The starting design was a 66-residue helical minibinder set against a DNA starvation/stationary phase protection protein from Ignavibacteria.

Target sequence: MSQANARIAALLTDILADQHVIYMKARNYHWNITGPHFFALHTKFEEIYTLFADQIDEVAERIRTFGEKVPGTMVELVNKSSLTEDPDVNGSESKMAGNLADDLSKLAAKMEKSAMEMQNEFQDEVTAGMLYGYAQGFEKDVWMLKSFLA

Starting binder: GPSLEEFLEYMKGHSNEEFASELKVFLMFFDELDELDIEEFVKAAEEKNENVDAEAVKEVLEEALQ

Backbone model:
Amino acid sequence: MSQANARIAALLTDILADQHVIYMKARNYHWNITGPHFFALHTKFEEIYTLFADQIDEVAERIRTFGEKVPGTMVELVNKSSLTEDPDVNGSESKMAGNLADDLSKLAAKMEKSAMEMQNEFQDEVTAGMLYGYAQGFEKDVWMLKSFLA
Amino acid sequence: GPSLEEFLEYMKGHSNEEFASELKVFLMFFDELDELDIEEFVKAAEEKNENVDAEAVKEVLEEALQ
Repeated sequence: MSQANARIAALLTDILADQHVIYMKARNYHWNITGPHFFALHTKFEEIYTLFADQIDEVAERIRTFGEKVPGTMVELVNKSSLTEDPDVNGSESKMAGNLADDLSKLAAKMEKSAMEMQNEFQDEVTAGMLYGYAQGFEKDVWMLKSFLA
Repeated sequence: GPSLEEFLEYMKGHSNEEFASELKVFLMFFDELDELDIEEFVKAAEEKNENVDAEAVKEVLEEALQ
């Protein structure tokens, strides 16, 4: 296994950990959201975690194509993540939407930075393209969530 | 995302104030806003929810389409 493959897999594993934290946060918010805009937020949070389920699988399988195993326990993934879980099941609409928008922004920035390294240092245009695509989608979600908060 | 029919079904029995407020946020996330027929939506909303004020709903839709 090359040093390039190991580094790319490590960057993807770091992303995978954040994806799991956001996935569960969106599910938590979908279950526990209350308020005057329940329908719109309840369904938006579901759209987000459904998207993340698909993207999690894609990232994990990409890691496997580089010859590395993938972390398979929630404790390991949470410990690797730079994001923080939210144990508060009674958050306001604004808190939930804001927290999720912040996390999506952080992950988008990490994906863009990782994609640049993959592209510039290792000429892995395929993995970089995948991450840029995800980041673009998150920027749209962030814009929508922030529009709700305005 | 959620359909117009799903939204209207959820909002049965809600006050006009709740309906208008929720609709404003729903439209922020609605993908096919440009294809929405205002007159048909208002008619459907009135048929499913007796509390709906057609003029208030039209105003929300017109603002969203600007």

Helix 2 of the binder made most of the interface. Its S21 and E22 formed hydrogen bonds around the target's H37 to F39, while V25, F26, M28 and F29 covered a largely hydrophobic patch including the target's F39, A40, M144 and F148. Helix 1 and the N-terminal loop closed in around the target's F38, F39 and T43. All structures and binding outcomes here are computed predictions, untested by experiment.

## Step 1: V25F

V25F, in helix 2, lowered predicted affinity. The valine had sat among the target's H37, A40 and F148, and with phenylalanine the binder could not be placed reliably. The ring may have been too big for that space.

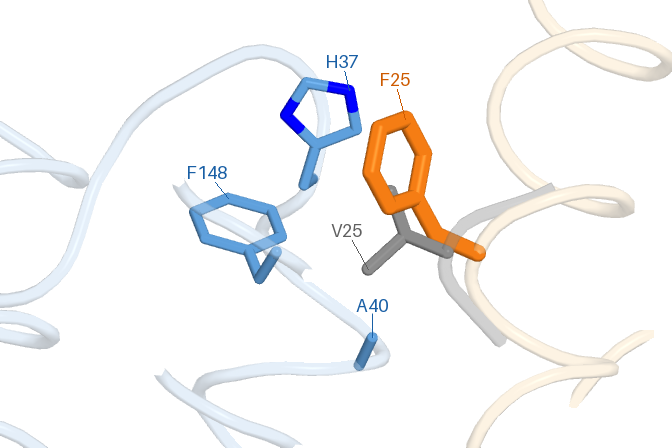
V25F beside target H37, A40 and F148, with the old side chain gray, the new one orange and the target's residues blue. Dashes in these pictures mark polar contacts in a single prediction; a bond that most other predictions lack is treated as absent in the text.

## Step 2: V25I

With V25I, the binder was predicted to bind far more weakly than the start. Again no dependable arrangement emerged. Isoleucine adds just one carbon, which suggests little spare room around the valine.

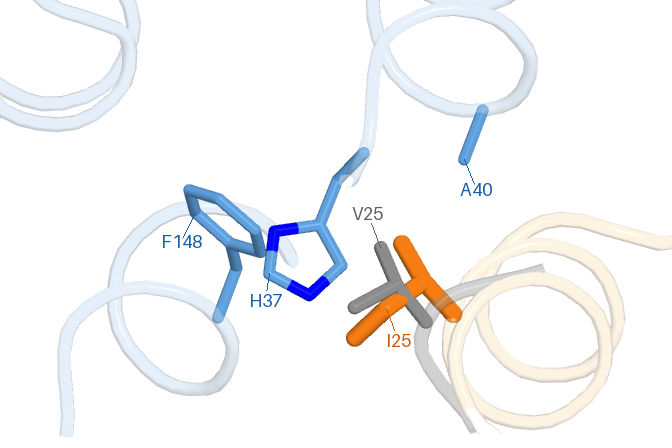
V25I with target H37, A40 and F148.

## Step 3: M28I

M28I raised predicted affinity sharply and became the running best. This helix 2 side chain exchanged its contact with the target's F148 for packing against M144 and S147. Isoleucine is shorter and less flexible than methionine, so it may have settled against that target helix at a smaller entropic cost.

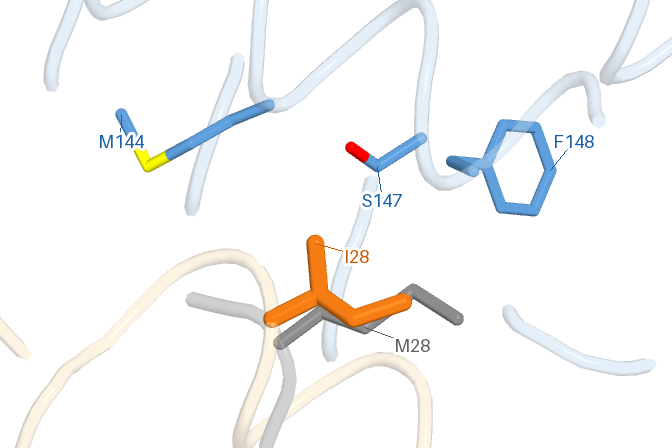
M28I with target M144, S147 and F148.

## Step 4: P2Y

Adding P2Y left predicted affinity about level, and it was not kept. In the binder's N-terminal loop, proline had touched the target's F39 and T43, whereas tyrosine lay along T43, E46 and E47. The new surface probably just compensated for the old.

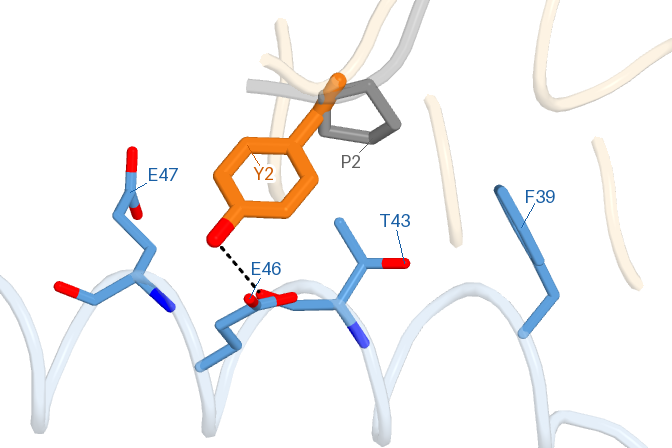
P2Y with target F39, T43, E46 and E47.

## Step 5: S21E

The S21E variant was predicted to bind about as well as the running best, which stayed in place. Glutamate preserved the hydrogen bond from helix 2 to the target's H37 and also rested against that residue. The binder's E22 gained contacts with target P36 and F38, but these additions brought no evident benefit.

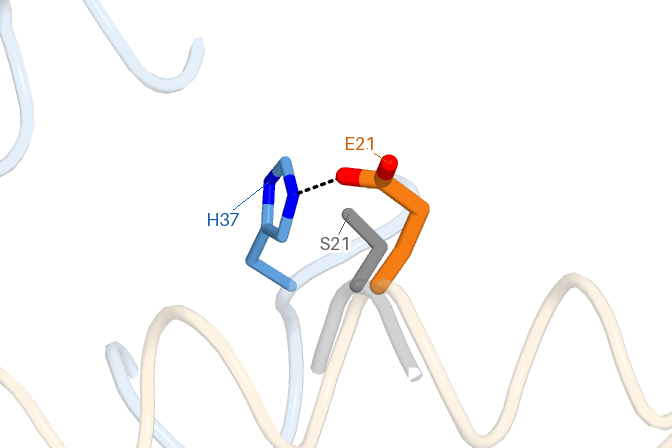
S21E with target H37.

## Step 6: E22A

Predicted affinity fell with E22A. In the running best, the glutamate lay against the target's H37 and F39 and hydrogen-bonded to the backbone of F39 and A40, while alanine only grazed P36 and H37. A carboxylate suits the exposed backbone amides at the start of a target helix, and its loss likely outweighed the contacts gained elsewhere.

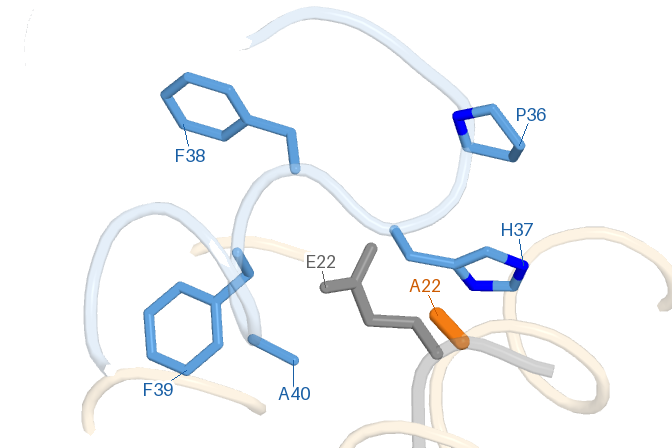
E22A with target P36, H37, F38, F39 and A40.

## Step 7: V25F

V25F, now made alongside M28I, was predicted to bind far worse than the running best. The ring reached the target's H37 and F148 but lost the valine's contact with A40. As with the earlier edits here, a larger side chain seemed unable to sit where valine did.

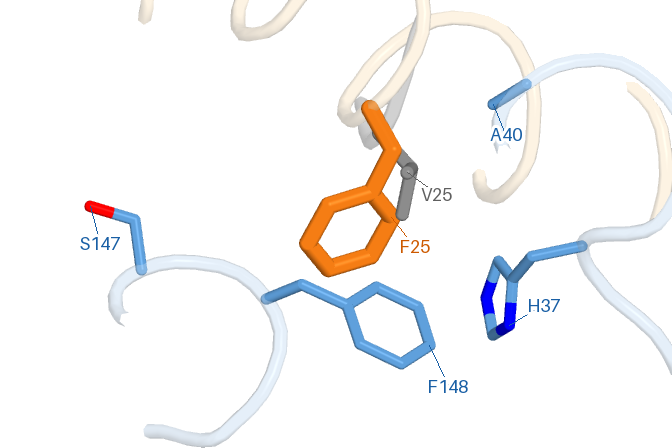
V25F with target H37, A40, S147 and F148.

## Step 8: Y10I

Y10I, in helix 1, was expected to hurt binding. Tyrosine had spanned the target's F38 and F39, and isoleucine reached only F39. Covering both rings probably takes the length and flat face of an aromatic side chain.

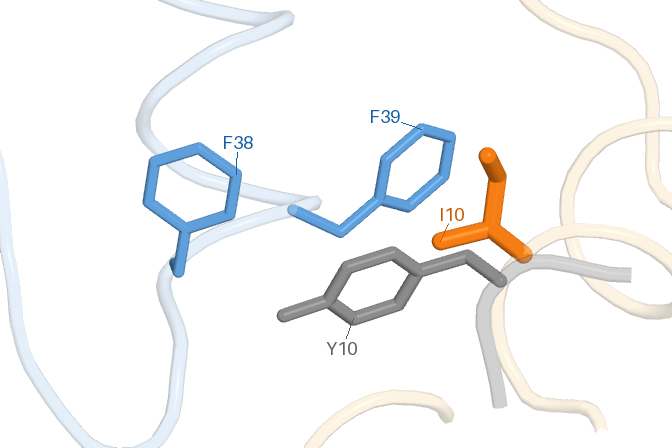
Y10I with target F38 and F39.

## Step 9: F29M

Predicted affinity was lower with F29M. In the running best, this helix 2 phenylalanine nestled among the target's A40, L41, K44, M144, L145 and F148, bridging two helices. Methionine gained a hydrogen bond from its backbone to K44 but let go of A40 and L41. The slimmer, flexible chain apparently filled the pocket less well.

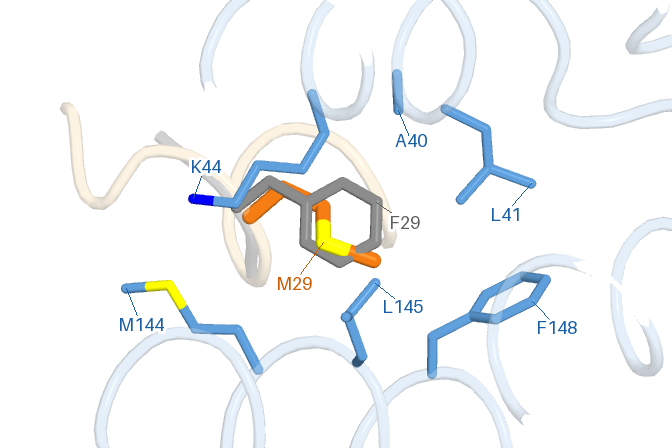
F29M with target A40, L41, K44, M144, L145 and F148.

## Step 10: F29W

F29W gave a binder predicted to bind more weakly. Tryptophan donated a hydrogen bond to the backbone of the target's A40 but lost L145, and the binder's neighbouring F30 came away from target T43 and K44. Accommodating the larger ring seems to have disturbed the packing next door.

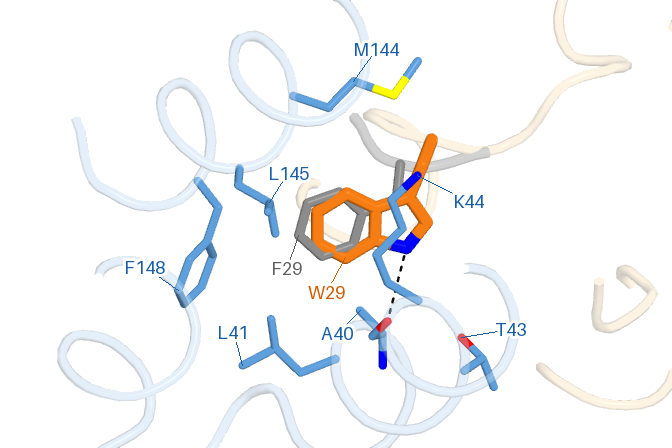
F29W with target A40, L41, T43, K44, M144, L145 and F148.

## Step 11: F7L

F7L made little difference to predicted affinity and was not carried forward. From helix 1, leucine met the target's F39 as phenylalanine had, suggesting that this hydrophobic contact does not need a ring.

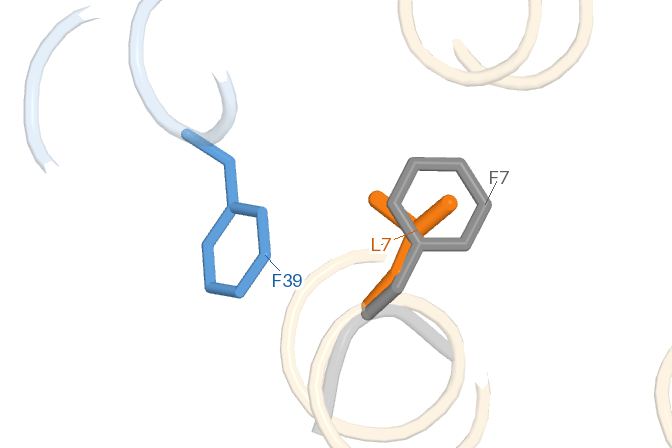
F7L with target F39.

## Step 12: F26L

With F26L, the binder was predicted to bind far more tightly, and the edit joined M28I in the running best. Phenylalanine had touched only the target's F39, while leucine reached both F39 and A40.

The surroundings shifted too. The binder's E6 met target F39, and its E22 added packing against P36 and a hydrogen bond to the F38 backbone. Meanwhile, binder P2 left target F39 and T43, and binder I28 left S147. The smaller side chain may have let helix 2 seat more snugly near the target's A40.

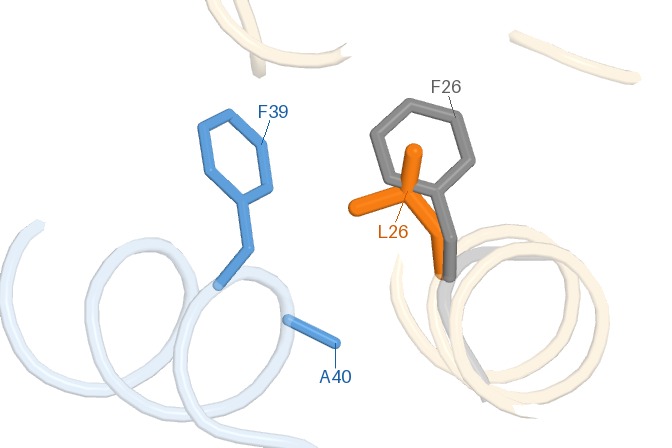
F26L with target F39 and A40.

## Step 13: F30K

Predicted affinity fell steeply with F30K. From the loop after helix 2, phenylalanine had lain across the target's T43, K44 and E47, whose side chains offer a ring some carbon surface despite their polar groups. Lysine might have paired with E47, but it formed no lasting contact with the target.

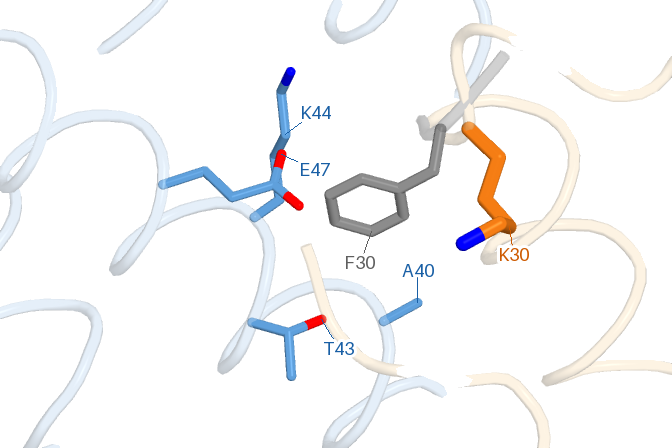
F30K with target A40, T43, K44 and E47.

## Step 14: F30W

The F30W variant was predicted to bind worse. Tryptophan kept no consistent hold on the target's T43, K44 or E47. Being aromatic was apparently not enough, and the double ring may have been too large for this spot.

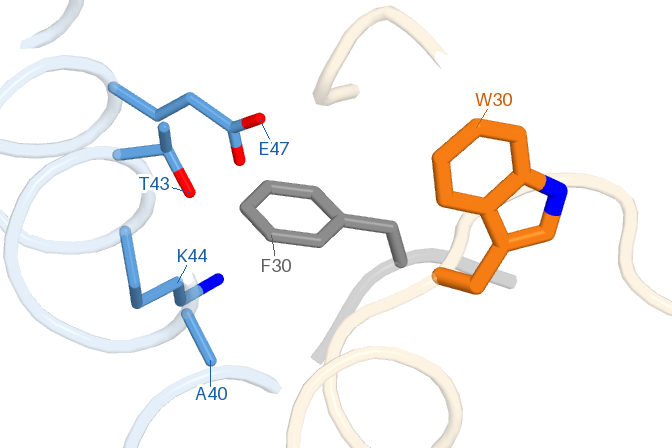
F30W with target A40, T43, K44 and E47.

## Step 15: L26E

L26E made predicted affinity much lower. Glutamate held on to the target's F39 but lost A40, and the surrounding contacts gained with leucine disappeared. Both phenylalanine and glutamate missed A40, which points to leucine's fit as the advantage. Placing a charge against this nonpolar patch probably cost something as well.

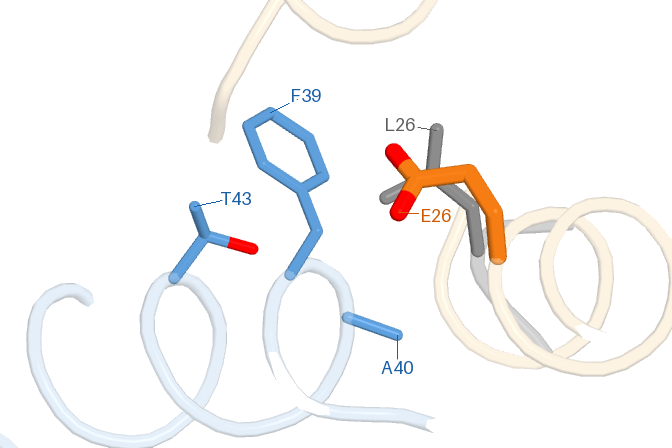
L26E with target F39, A40 and T43.

## Step 16: F30V

F30V was expected to hurt binding badly. Valine, probably too short, made no stable target contact, and the binder's F29 lost target F148. Like lysine and tryptophan here, it ended the close approach of the binder's E32 to the similarly charged target E47, but any relief seemingly could not repay the lost packing.

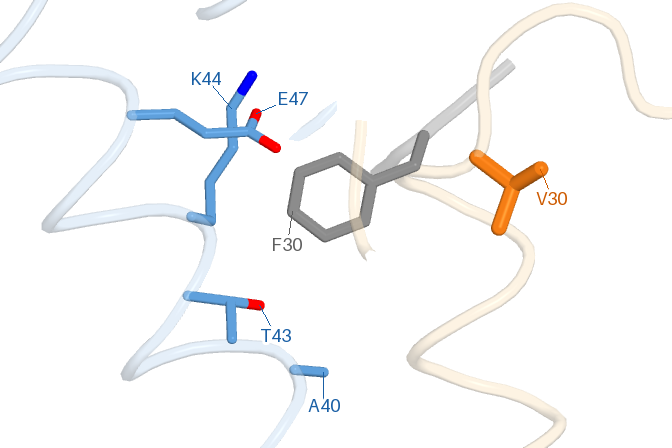
F30V with target A40, T43, K44 and E47.

## Step 17: F29Y

With F29Y, predicted affinity fell far below that of the running best. No trustworthy placement of the binder emerged, so there were no new contacts to interpret. The added hydroxyl plausibly lacked room or a partner in the mostly hydrophobic pocket that phenylalanine had filled.

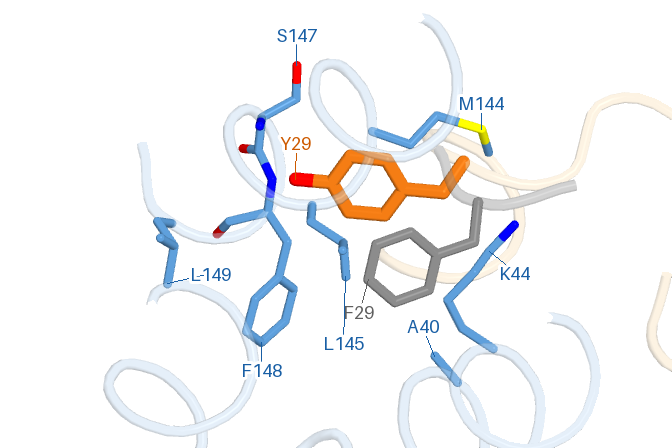
F29Y with target A40, K44, M144, L145, S147, F148 and L149.

## The resulting design

The best design overall was M28I+F26L. Its interface was modelled with confidence, and it was predicted to bind far better than the start.

Final binder: GPSLEEFLEYMKGHSNEEFASELKVLLIFFDELDELDIEEFVKAAEEKNENVDAEAVKEVLEEALQ

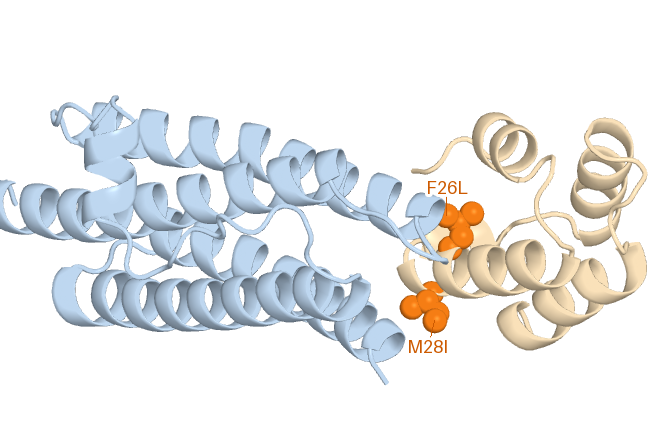
The final complex, with the target pale blue, the binder pale orange and the side chains from M28I+F26L as orange spheres.

The predictions favor a binder helix that lays closely fitted hydrophobic side chains across the target's F39, A40, M144 and F148. That means a small valine at binder position 25, a leucine at 26 that reaches target A40, a compact isoleucine at 28, and a phenylalanine at 29 bridging the two target helices. A second phenylalanine, at 30 in the following loop, covers the target's T43, K44 and E47.

Around this core, they favor a glutamate at binder position 22 to hydrogen-bond with the target backbone from F38 to A40, and a tyrosine at 10 to span target F38 and F39. Binder positions 2, 7 and 21 each tolerated the one alternative tried. The edits to avoid, on these predictions, are enlarging V25, putting a ring or a negative charge at 26, trimming Y10 or E22, and replacing F29 or F30 with something bulkier, slimmer or more polar.